# Tuning a nanobody against a HigA antitoxin

The starting design is a nanobody (VHH) that sits against a largely helical face of a HigA family addiction module antitoxin from the Terrabacteria group.

Target, possibly one domain of the protein: MHIAYRLAKEIHIPQSRISDILSGERGITADTAMRFAMYFGTTPQFWLNIQNQYDLDMLKVSGKIVNMSDIRPYNLMQG

Starting nanobody: DVQLQASGGGSVQAGGSLRLSCVASQNISNALFTGWYRQVPGSQRERVALIAYGFTDYAGSVEGRFTISRDNAKNSIYLQMNNLKPEDSAVYYCRALSYGDYWGQGTQVTVSS

Backbone model:
Amino acid sequence: MHIAYRLAKEIHIPQSRISDILSGERGITADTAMRFAMYFGTTPQFWLNIQNQYDLDMLKVSGKIVNMSDIRPYNLMQG
Amino acid sequence: DVQLQASGGGSVQAGGSLRLSCVASQNISNALFTGWYRQVPGSQRERVALIAYGFTDYAGSVEGRFTISRDNAKNSIYLQMNNLKPEDSAVYYCRALSYGDYWGQGTQVTVSS
């Protein structure tokens, strides 16, 4: 059974938005996170944490972290 | 089409432990979330534990006693259930939500006092 059609009816957002989220083409906004939380009985933070972790993982896979290797940790003991 | 096979249920005394397993027939690493639900006769299925990207969400009644985990290399989802209580008795279903909404066929957990 195709989940996007049923979910769209139940949480009142367009089926295309749900399909894009499931495909990874659209991120989970706070509005969508709240609707998912209400429907699935979770916290909205659960859904936002998923989105945050996905974004960090894509950064790592993209190789962009190599471009950050010159960033030095802040040291409170430095003058 | 993804098939989920749940196992590991059984009968235990209160205070005991069980570990549930759910094996997917295909790679589920891209699922939006995976998890466990449970159902007693006459009631709706209720969320027990969800996991995605290492983040977890537990029902309040099981927090601190149950631990969900996932092994992507084995396409498997686990639920470690400790300090079991008679009210934990139910059929436990694993779930994977991706392009489709896939459910395992369930495994019975019975906790006696």

Every structure and outcome here is computed, and no affinity has been measured. Numbering runs sequentially along each chain, with no antibody scheme. Residues belong to the nanobody unless marked as the target's.

From CDR1, Leu32 and Phe33 cover a hydrophobic patch made of the target's Leu22, Phe40, Phe46 and Trp47. CDR2 lies along the target's helix from Phe46 to Tyr54, while Asp57 and framework Arg47 hydrogen-bond to the backbone of the loop before it. In CDR3, Leu97 touches the target's Ile3 and Phe40, and Asp101 forms a salt bridge with the target's Arg6.

## Round 1: Phe55→His

The predicted effect of Phe55→His on binding is neutral. In CDR2, Phe55 rests against the target's Asn49, Ile50 and Gln53. The smaller, more polar histidine keeps the two amides as neighbors and lets go of the isoleucine, apparently at little cost. The start remains the running best.

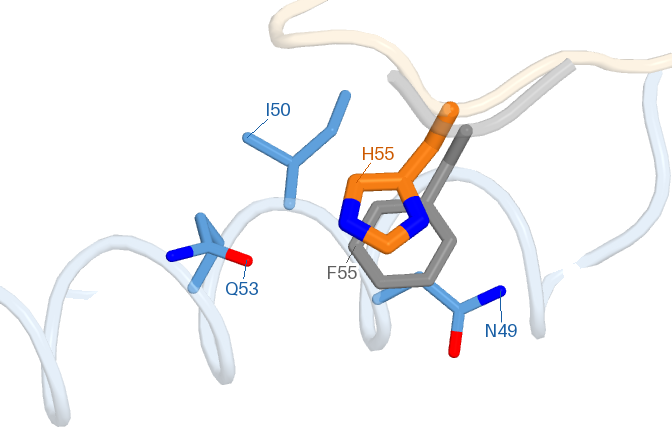
Phe55→His beside the target's Asn49, Ile50 and Gln53, with the old side chain gray, the new one orange and the target's residues blue. Only one of the repeated predictions is pictured each time, with dashes for its possible hydrogen bonds; the text counts only contacts that most of the models share.

## Round 2: Asp57→Leu

With Asp57→Leu, predicted binding is essentially unaffected. Leucine keeps this CDR2 position against the target's Thr42 and Phe46 but loses the hydrogen bond to the backbone of the target's Thr43. Nonpolar contact may make up the difference. The swap is not kept.

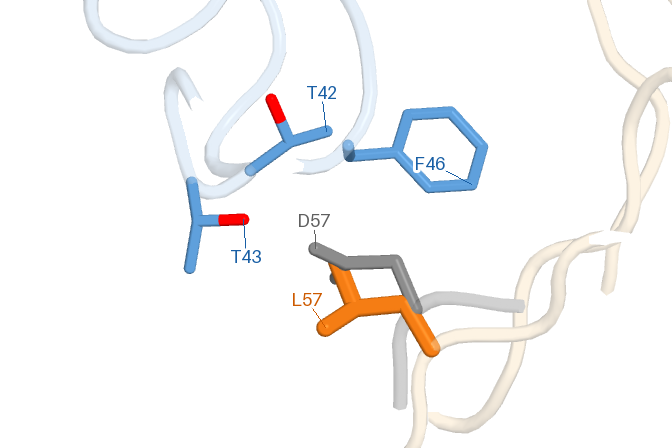
Asp57→Leu with the target's Thr42, Thr43 and Phe46.

## Round 3: Phe55→Asn

For Phe55→Asn, the computed call is no real difference. Asparagine still reaches the target's Asn49 and Ile50, though not its Gln53. The starting design, which stays in place, seems not to need a ring here.

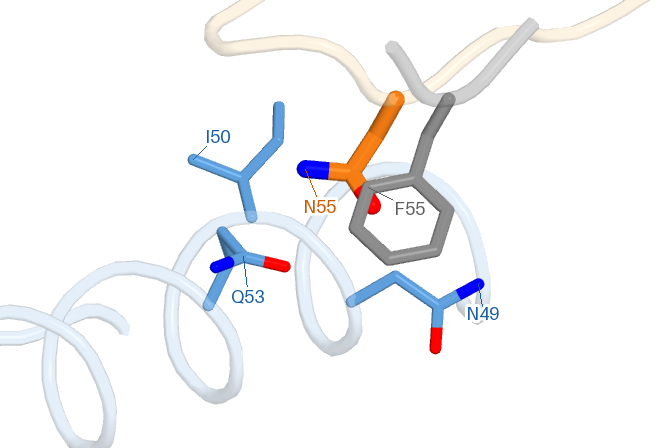
Phe55→Asn with the target's Asn49, Ile50 and Gln53.

## Round 4: Asp57→Arg

The predicted effect of Asp57→Arg is detrimental. The model no longer places the nanobody with confidence, so there are no new contacts to read. Since leucine was tolerated, arginine's length or positive charge beside the target's Thr42 and Phe46 is a likelier cause than the loss of aspartate. Asp57 stays.

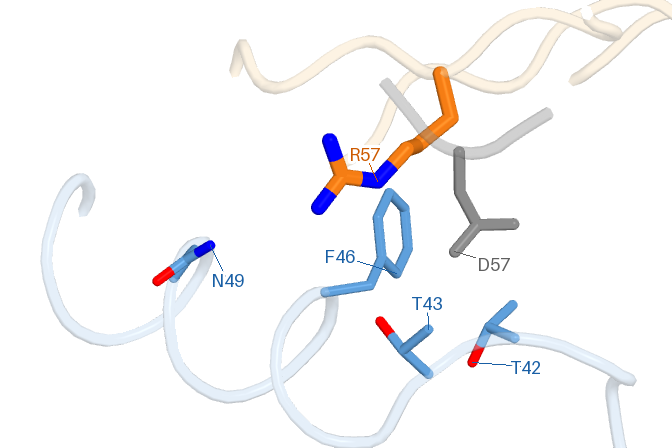
Asp57→Arg with the target's Thr42, Thr43, Phe46 and Asn49.

## Round 5: Leu32→Ile + Phe33→Leu + Ala52→Gly

With these swaps, predicted binding improves, and the variant becomes the running best. Ile32 stays on the target's Trp47 and trades its Leu22 for its Ile50. Leu33 holds the target's Phe46 and Trp47 but loses its Phe40. Gly52 only grazes the target's Phe46, where alanine packed against both that ring and the target's Ile50.

Elsewhere, Phe55 moves off the target's Gln53 and onto its Phe46, Arg95 gains a hydrogen bond to the backbone of the target's Phe40, and Arg47 and Asp57 lose their backbone bonds. Trimming side chains may let the nanobody settle differently, but no single swap can take the credit.

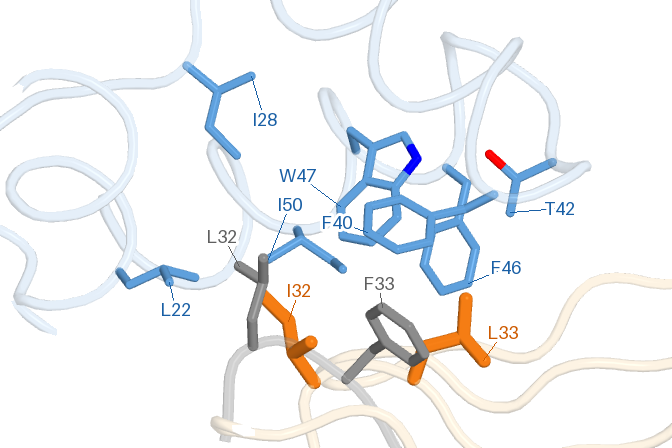
Leu32→Ile and Phe33→Leu with the target's Leu22, Phe40, Phe46, Trp47 and Ile50.

## Round 6: Leu33→Ser + Asp57→Ala + Leu97→Tyr + Tyr99→Arg

The computed call on this set is far worse, and it is dropped. No reliable pose emerges. Leu33 and Leu97 were covering the target's Phe40, Phe46 and Trp47 between them. A small polar serine and a bulkier tyrosine plausibly spoil that fit, though the other swaps may contribute.

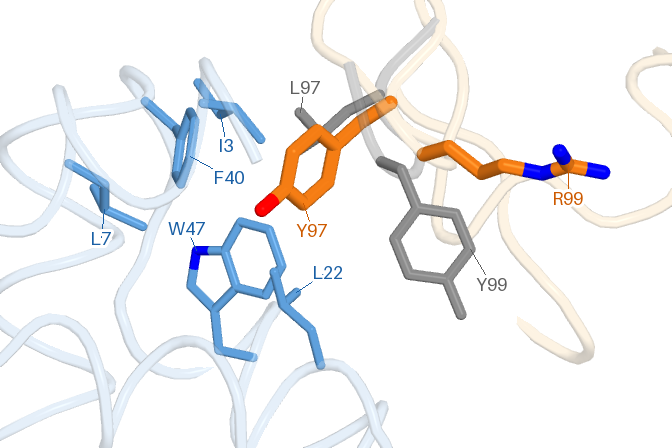
Leu97→Tyr and Tyr99→Arg, laid onto the earlier design's pose, with the target's Ile3, Leu22, Phe40 and Trp47.

## Round 7: Asp57→Glu + Arg95→His + Leu97→Gln + Tyr99→His

The predicted effect of this combination is strongly detrimental, leaving the running best unchanged. The binding geometry becomes uncertain. Histidine may be too short to reach the backbone of the target's Phe40 as Arg95 did, and glutamine puts a polar group where Leu97 met the target's Phe40 and Trp47.

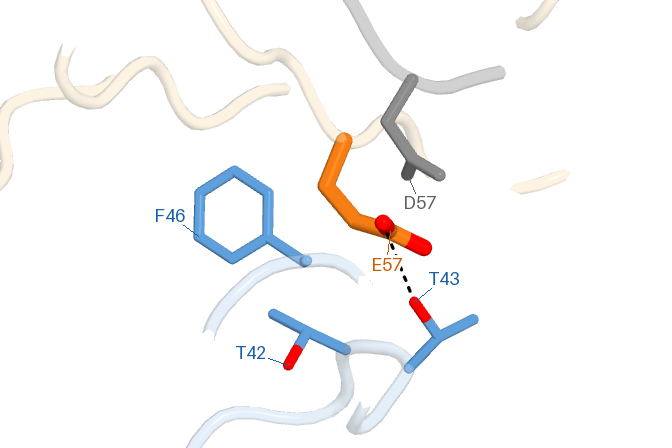
Asp57→Glu with the target's Thr42, Thr43 and Phe46.

## Round 8: Phe55→His

On the current design, predicted binding suffers with Phe55→His, and the swap is set aside. The model finds no convincing placement. Phe55 now lies on the target's Phe46 as well as its Asn49 and Ile50, a greasier setting than in round 1. That may be why a once harmless swap has a cost.

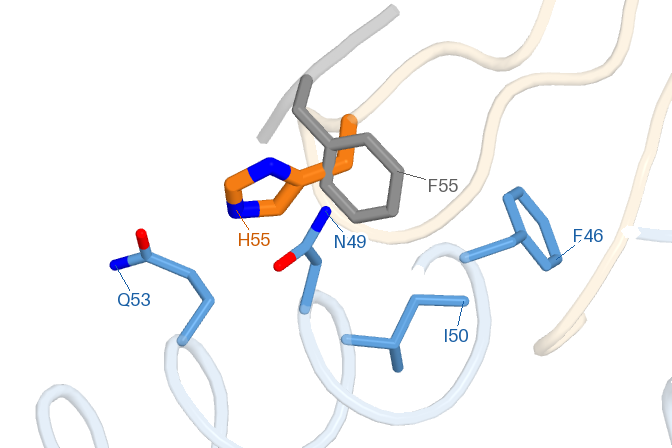
Phe55→His with the target's Phe46, Asn49, Ile50 and Gln53.

## Round 9: Leu50→Phe + Ile51→Leu + Tyr53→Arg + Phe55→His

The computed call on this CDR2 set is better, making it the running best. Phe50 brings an aromatic ring to the target's Thr42 and Phe46, where leucine sat, and position 51 remains peripheral. Arg53 lies along the target's Ile50, Gln53 and Tyr54 as tyrosine did, but gives up a hydrogen bond to the target's Asp57. His55 leaves the target's Phe46 and Ile50, stays by its Asn49 and hydrogen-bonds to its Gln53.

Leu33 now reaches the target's Phe40, and Arg47 regains its bond to the backbone of the target's Gly41. Ile32 loses the target's Ile50, while Tyr37 and Arg95 lose their bonds to the backbone of the target's Phe40. Histidine's value seems to depend on its neighbors, though the gain belongs to the whole set.

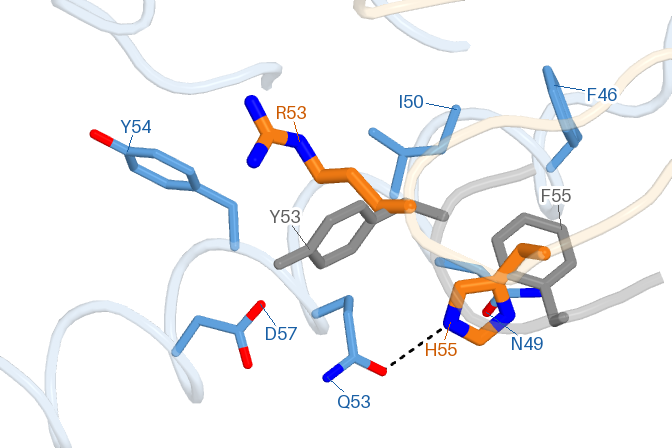
Tyr53→Arg and Phe55→His with the target's Asn49, Ile50, Gln53, Tyr54 and Asp57.

## Round 10: Thr56→Val

The predicted effect of Thr56→Val is sharply negative, so threonine stays. This CDR2 residue only brushes the target's Phe46, and its contacts do not explain why the pose becomes unreliable. Valine has nearly the same shape, so the hydroxyl may help organize the loop.

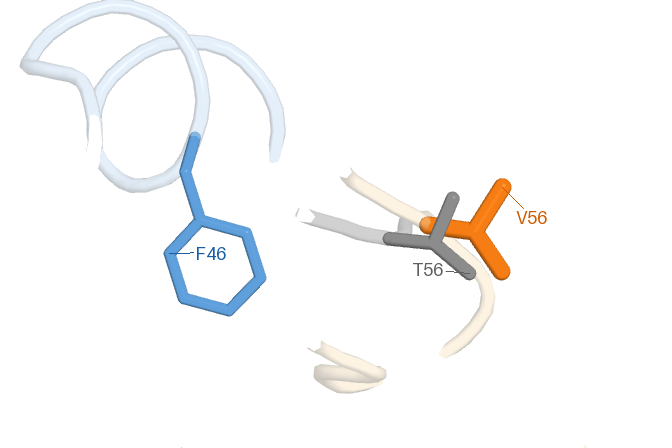
Thr56→Val with the target's Phe46.

## Round 11: Arg53→Lys + Leu97→Arg + Tyr99→Arg

With these swaps, predicted binding suffers badly, and none is kept. The complex cannot be modelled confidently. Lysine preserves the charge at 53, and Tyr99 was touching the target's Ser23. The clearest suspect is arginine at 97, which brings a charge to the target's nonpolar Ile3, Leu22 and Phe40.

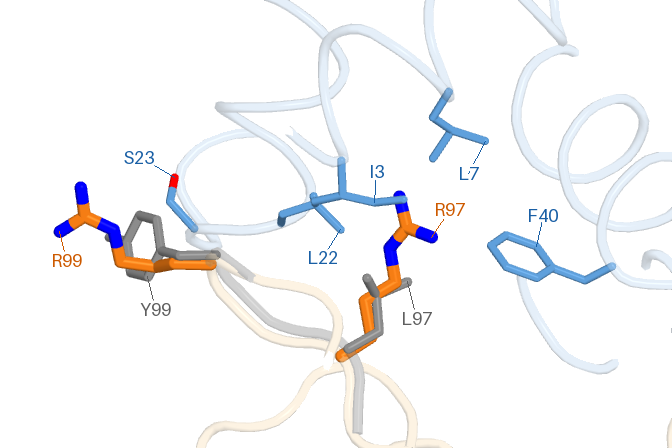
Leu97→Arg and Tyr99→Arg, laid onto the earlier design's pose, with the target's Ile3, Leu22, Ser23 and Phe40.

## Round 12: Phe50→Ala + Gly52→Ile + Arg53→Asp + Leu97→Tyr

The computed call is far worse, and the running best holds. With no trustworthy pose, several explanations remain open. Alanine removes the ring beside the target's Phe46, isoleucine adds bulk where glycine had none, and aspartate brings a negative charge near the target's Asp57. Tyrosine may also crowd position 97.

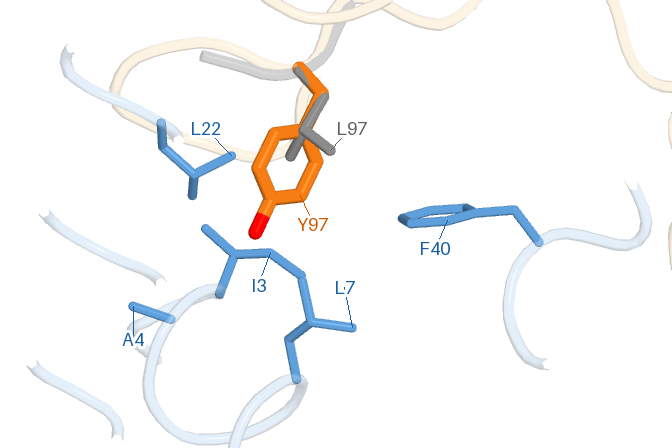
Leu97→Tyr, laid onto the earlier design's pose, with the target's Ile3, Leu7, Leu22 and Phe40.

## Round 13: Leu33→Ile + Arg53→Ser + Asp57→Leu

The predicted effect of this trio is very unfavorable, and it is discarded. Its placement is unresolved. Serine probably cannot span the target's Ile50, Gln53 and Tyr54, and isoleucine's early branch may fit the target's aromatic patch poorly. Leu57 was harmless in round 2, but that was a different background.

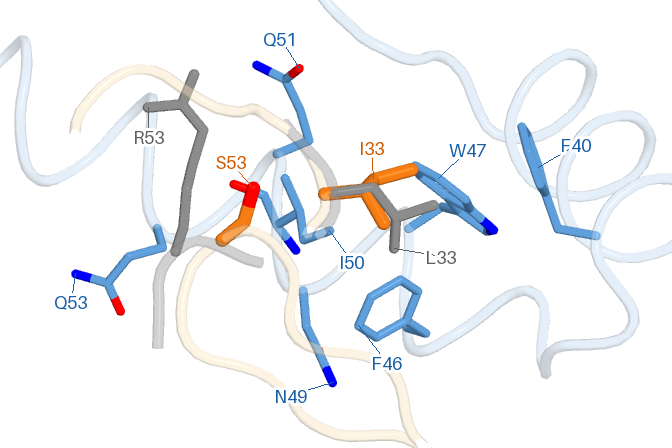
Leu33→Ile and Arg53→Ser, laid onto the earlier design's pose, with the target's Phe40, Phe46, Trp47, Ile50 and Gln53.

## Round 14: Phe50→Leu + Arg53→Leu + Gly100→Asn

Here predicted binding falls steeply, so nothing carries forward. The model cannot settle on a pose. Leucine served at 50 in earlier designs, but at 53 it lacks the reach and polar tip of arginine or tyrosine. Gly100 hardly meets the target's Ile3, so any cost there might come through CDR3's shape.

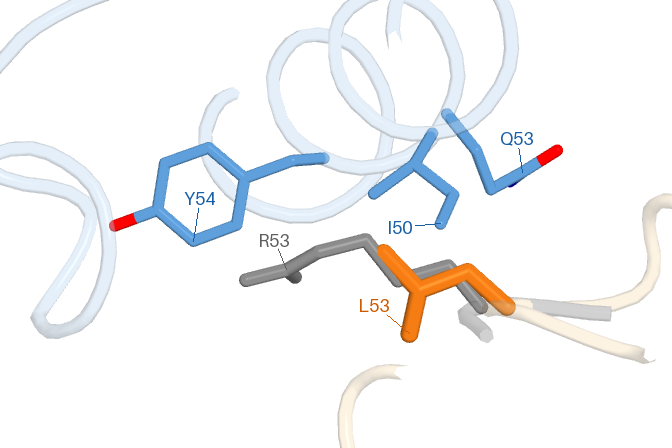
Arg53→Leu with the target's Ile50, Gln53 and Tyr54.

## Round 15: His55→Asn + Asp57→Val + Gly100→Trp

The computed call on this group is much worse, and it is left behind. No dependable complex results. The swaps disturb the hydrogen bonds from His55 to the target's Gln53 and from Asp57 to the backbone of the target's Thr43. They also put a large ring in place of a flexible glycine. Any of these could matter.

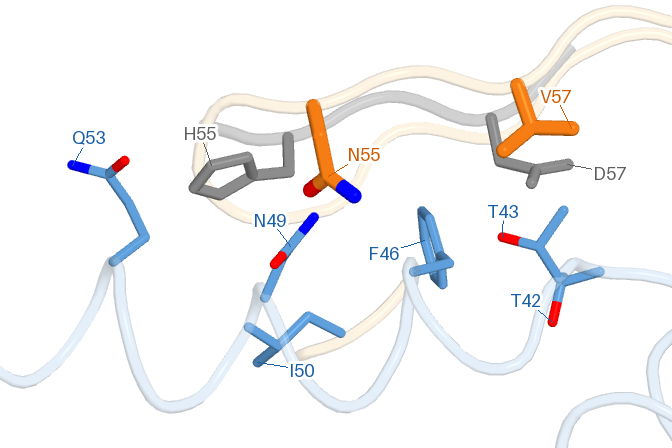
His55→Asn and Asp57→Val with the target's Thr42, Thr43, Phe46, Asn49 and Gln53.

## Round 16: Leu33→Phe

The predicted effect of Leu33→Phe is favorable, and this return to the original residue becomes the running best. Phenylalanine meets the same partners as leucine, the target's Phe40, Phe46 and Trp47, and Phe50 now reaches all of them too. His55 loses its packing against the target's Gln53 but keeps the hydrogen bond.

The larger, flat ring probably fills this aromatic patch better. It also suggests that round 5's gain may have come from the other swaps, although the background has changed since.

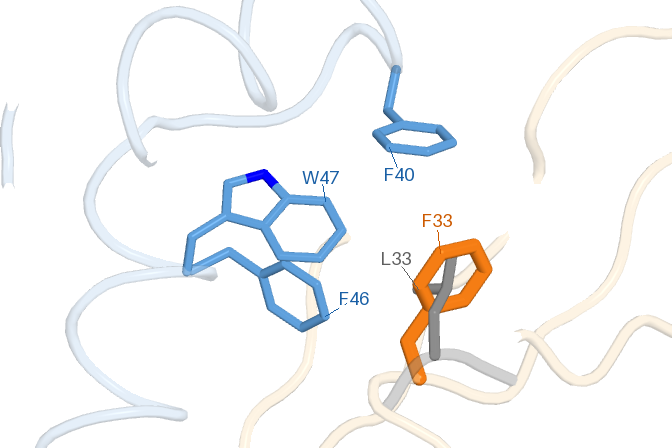
Leu33→Phe with the target's Phe40, Phe46 and Trp47.

## Round 17: Phe50→Gly + Leu97→Tyr + Asp101→Asn

With this set, predicted binding suffers heavily, and the running best stands. The pose is again uncertain. Glycine strips away a ring that touched the target's Phe40, Thr42, Phe46 and Trp47, likely leaving a gap. Tyrosine and asparagine also alter the CDR3 residues lying on the target's Ile3, so the blame may be shared.

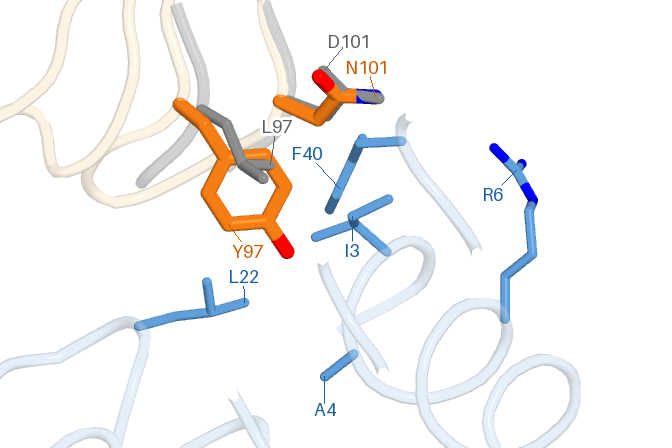
Leu97→Tyr and Asp101→Asn, laid onto the earlier design's pose, with the target's Ile3, Arg6, Leu22 and Phe40.

## Round 18: Phe33→Tyr + Leu51→Phe + Asp101→His

The computed call is far worse, and the swaps are not adopted. The model offers no firm placement. Tyrosine may push a hydroxyl among the target's Phe40, Phe46 and Trp47 without a partner for it. The added bulk at 51 and the lost charge at 101 are also candidates.

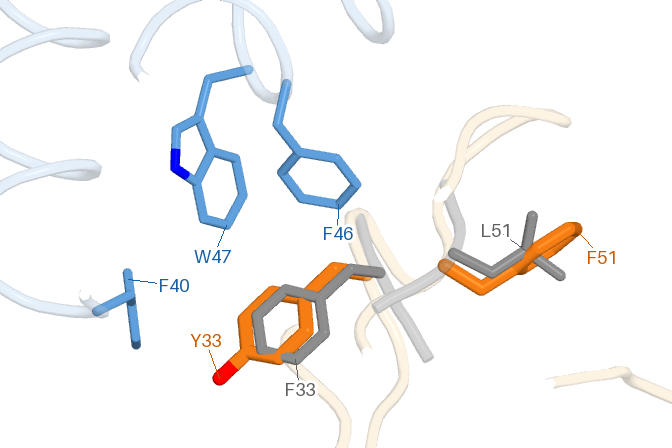
Phe33→Tyr and Leu51→Phe with the target's Phe40, Phe46 and Trp47.

## The resulting design

The overall best comes from round 16 and carries Leu32→Ile + Leu50→Phe + Ile51→Leu + Ala52→Gly + Tyr53→Arg + Phe55→His. It is predicted to bind far better than the start, with moderate confidence in the modelled interface.

Final nanobody: DVQLQASGGGSVQAGGSLRLSCVASQNISNAIFTGWYRQVPGSQRERVAFLGRGHTDYAGSVEGRFTISRDNAKNSIYLQMNNLKPEDSAVYYCRALSYGDYWGQGTQVTVSS

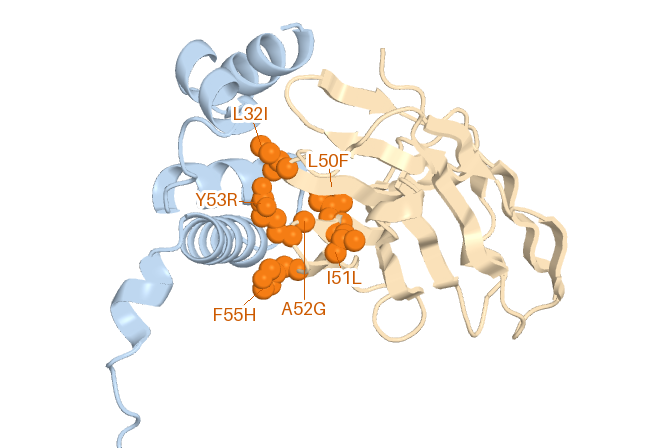
The whole final complex, with the target pale blue, the nanobody pale orange and side chains that differ from the start as orange spheres.

## What this target wants

The predictions favor nonpolar rings on the target's Phe40, Phe46 and Trp47. Phe33 and Phe50 carry this core, with Ile32 at its edge, and Phe33 has the support of a single-swap comparison. Leu97 covers the target's Ile3 and Leu22. Every variant replacing it does far worse, though always with other swaps alongside.

Along the target's helix, the favored design has a tiny residue at 52, a long side chain with a polar tip at 53, and His55 bonding to the target's Gln53, a choice that depends on its neighbors. At the target's loop, Arg47 and Asp57 hydrogen-bond to the backbone of its Gly41 and Thr43 respectively.

The single swaps argue against arginine at 57 and valine at 56. More tentatively, the combinations argue against small or polar residues at 33, very small ones at 50, shorter side chains at 53, polar or bulky ones at 97, and replacing Gly100.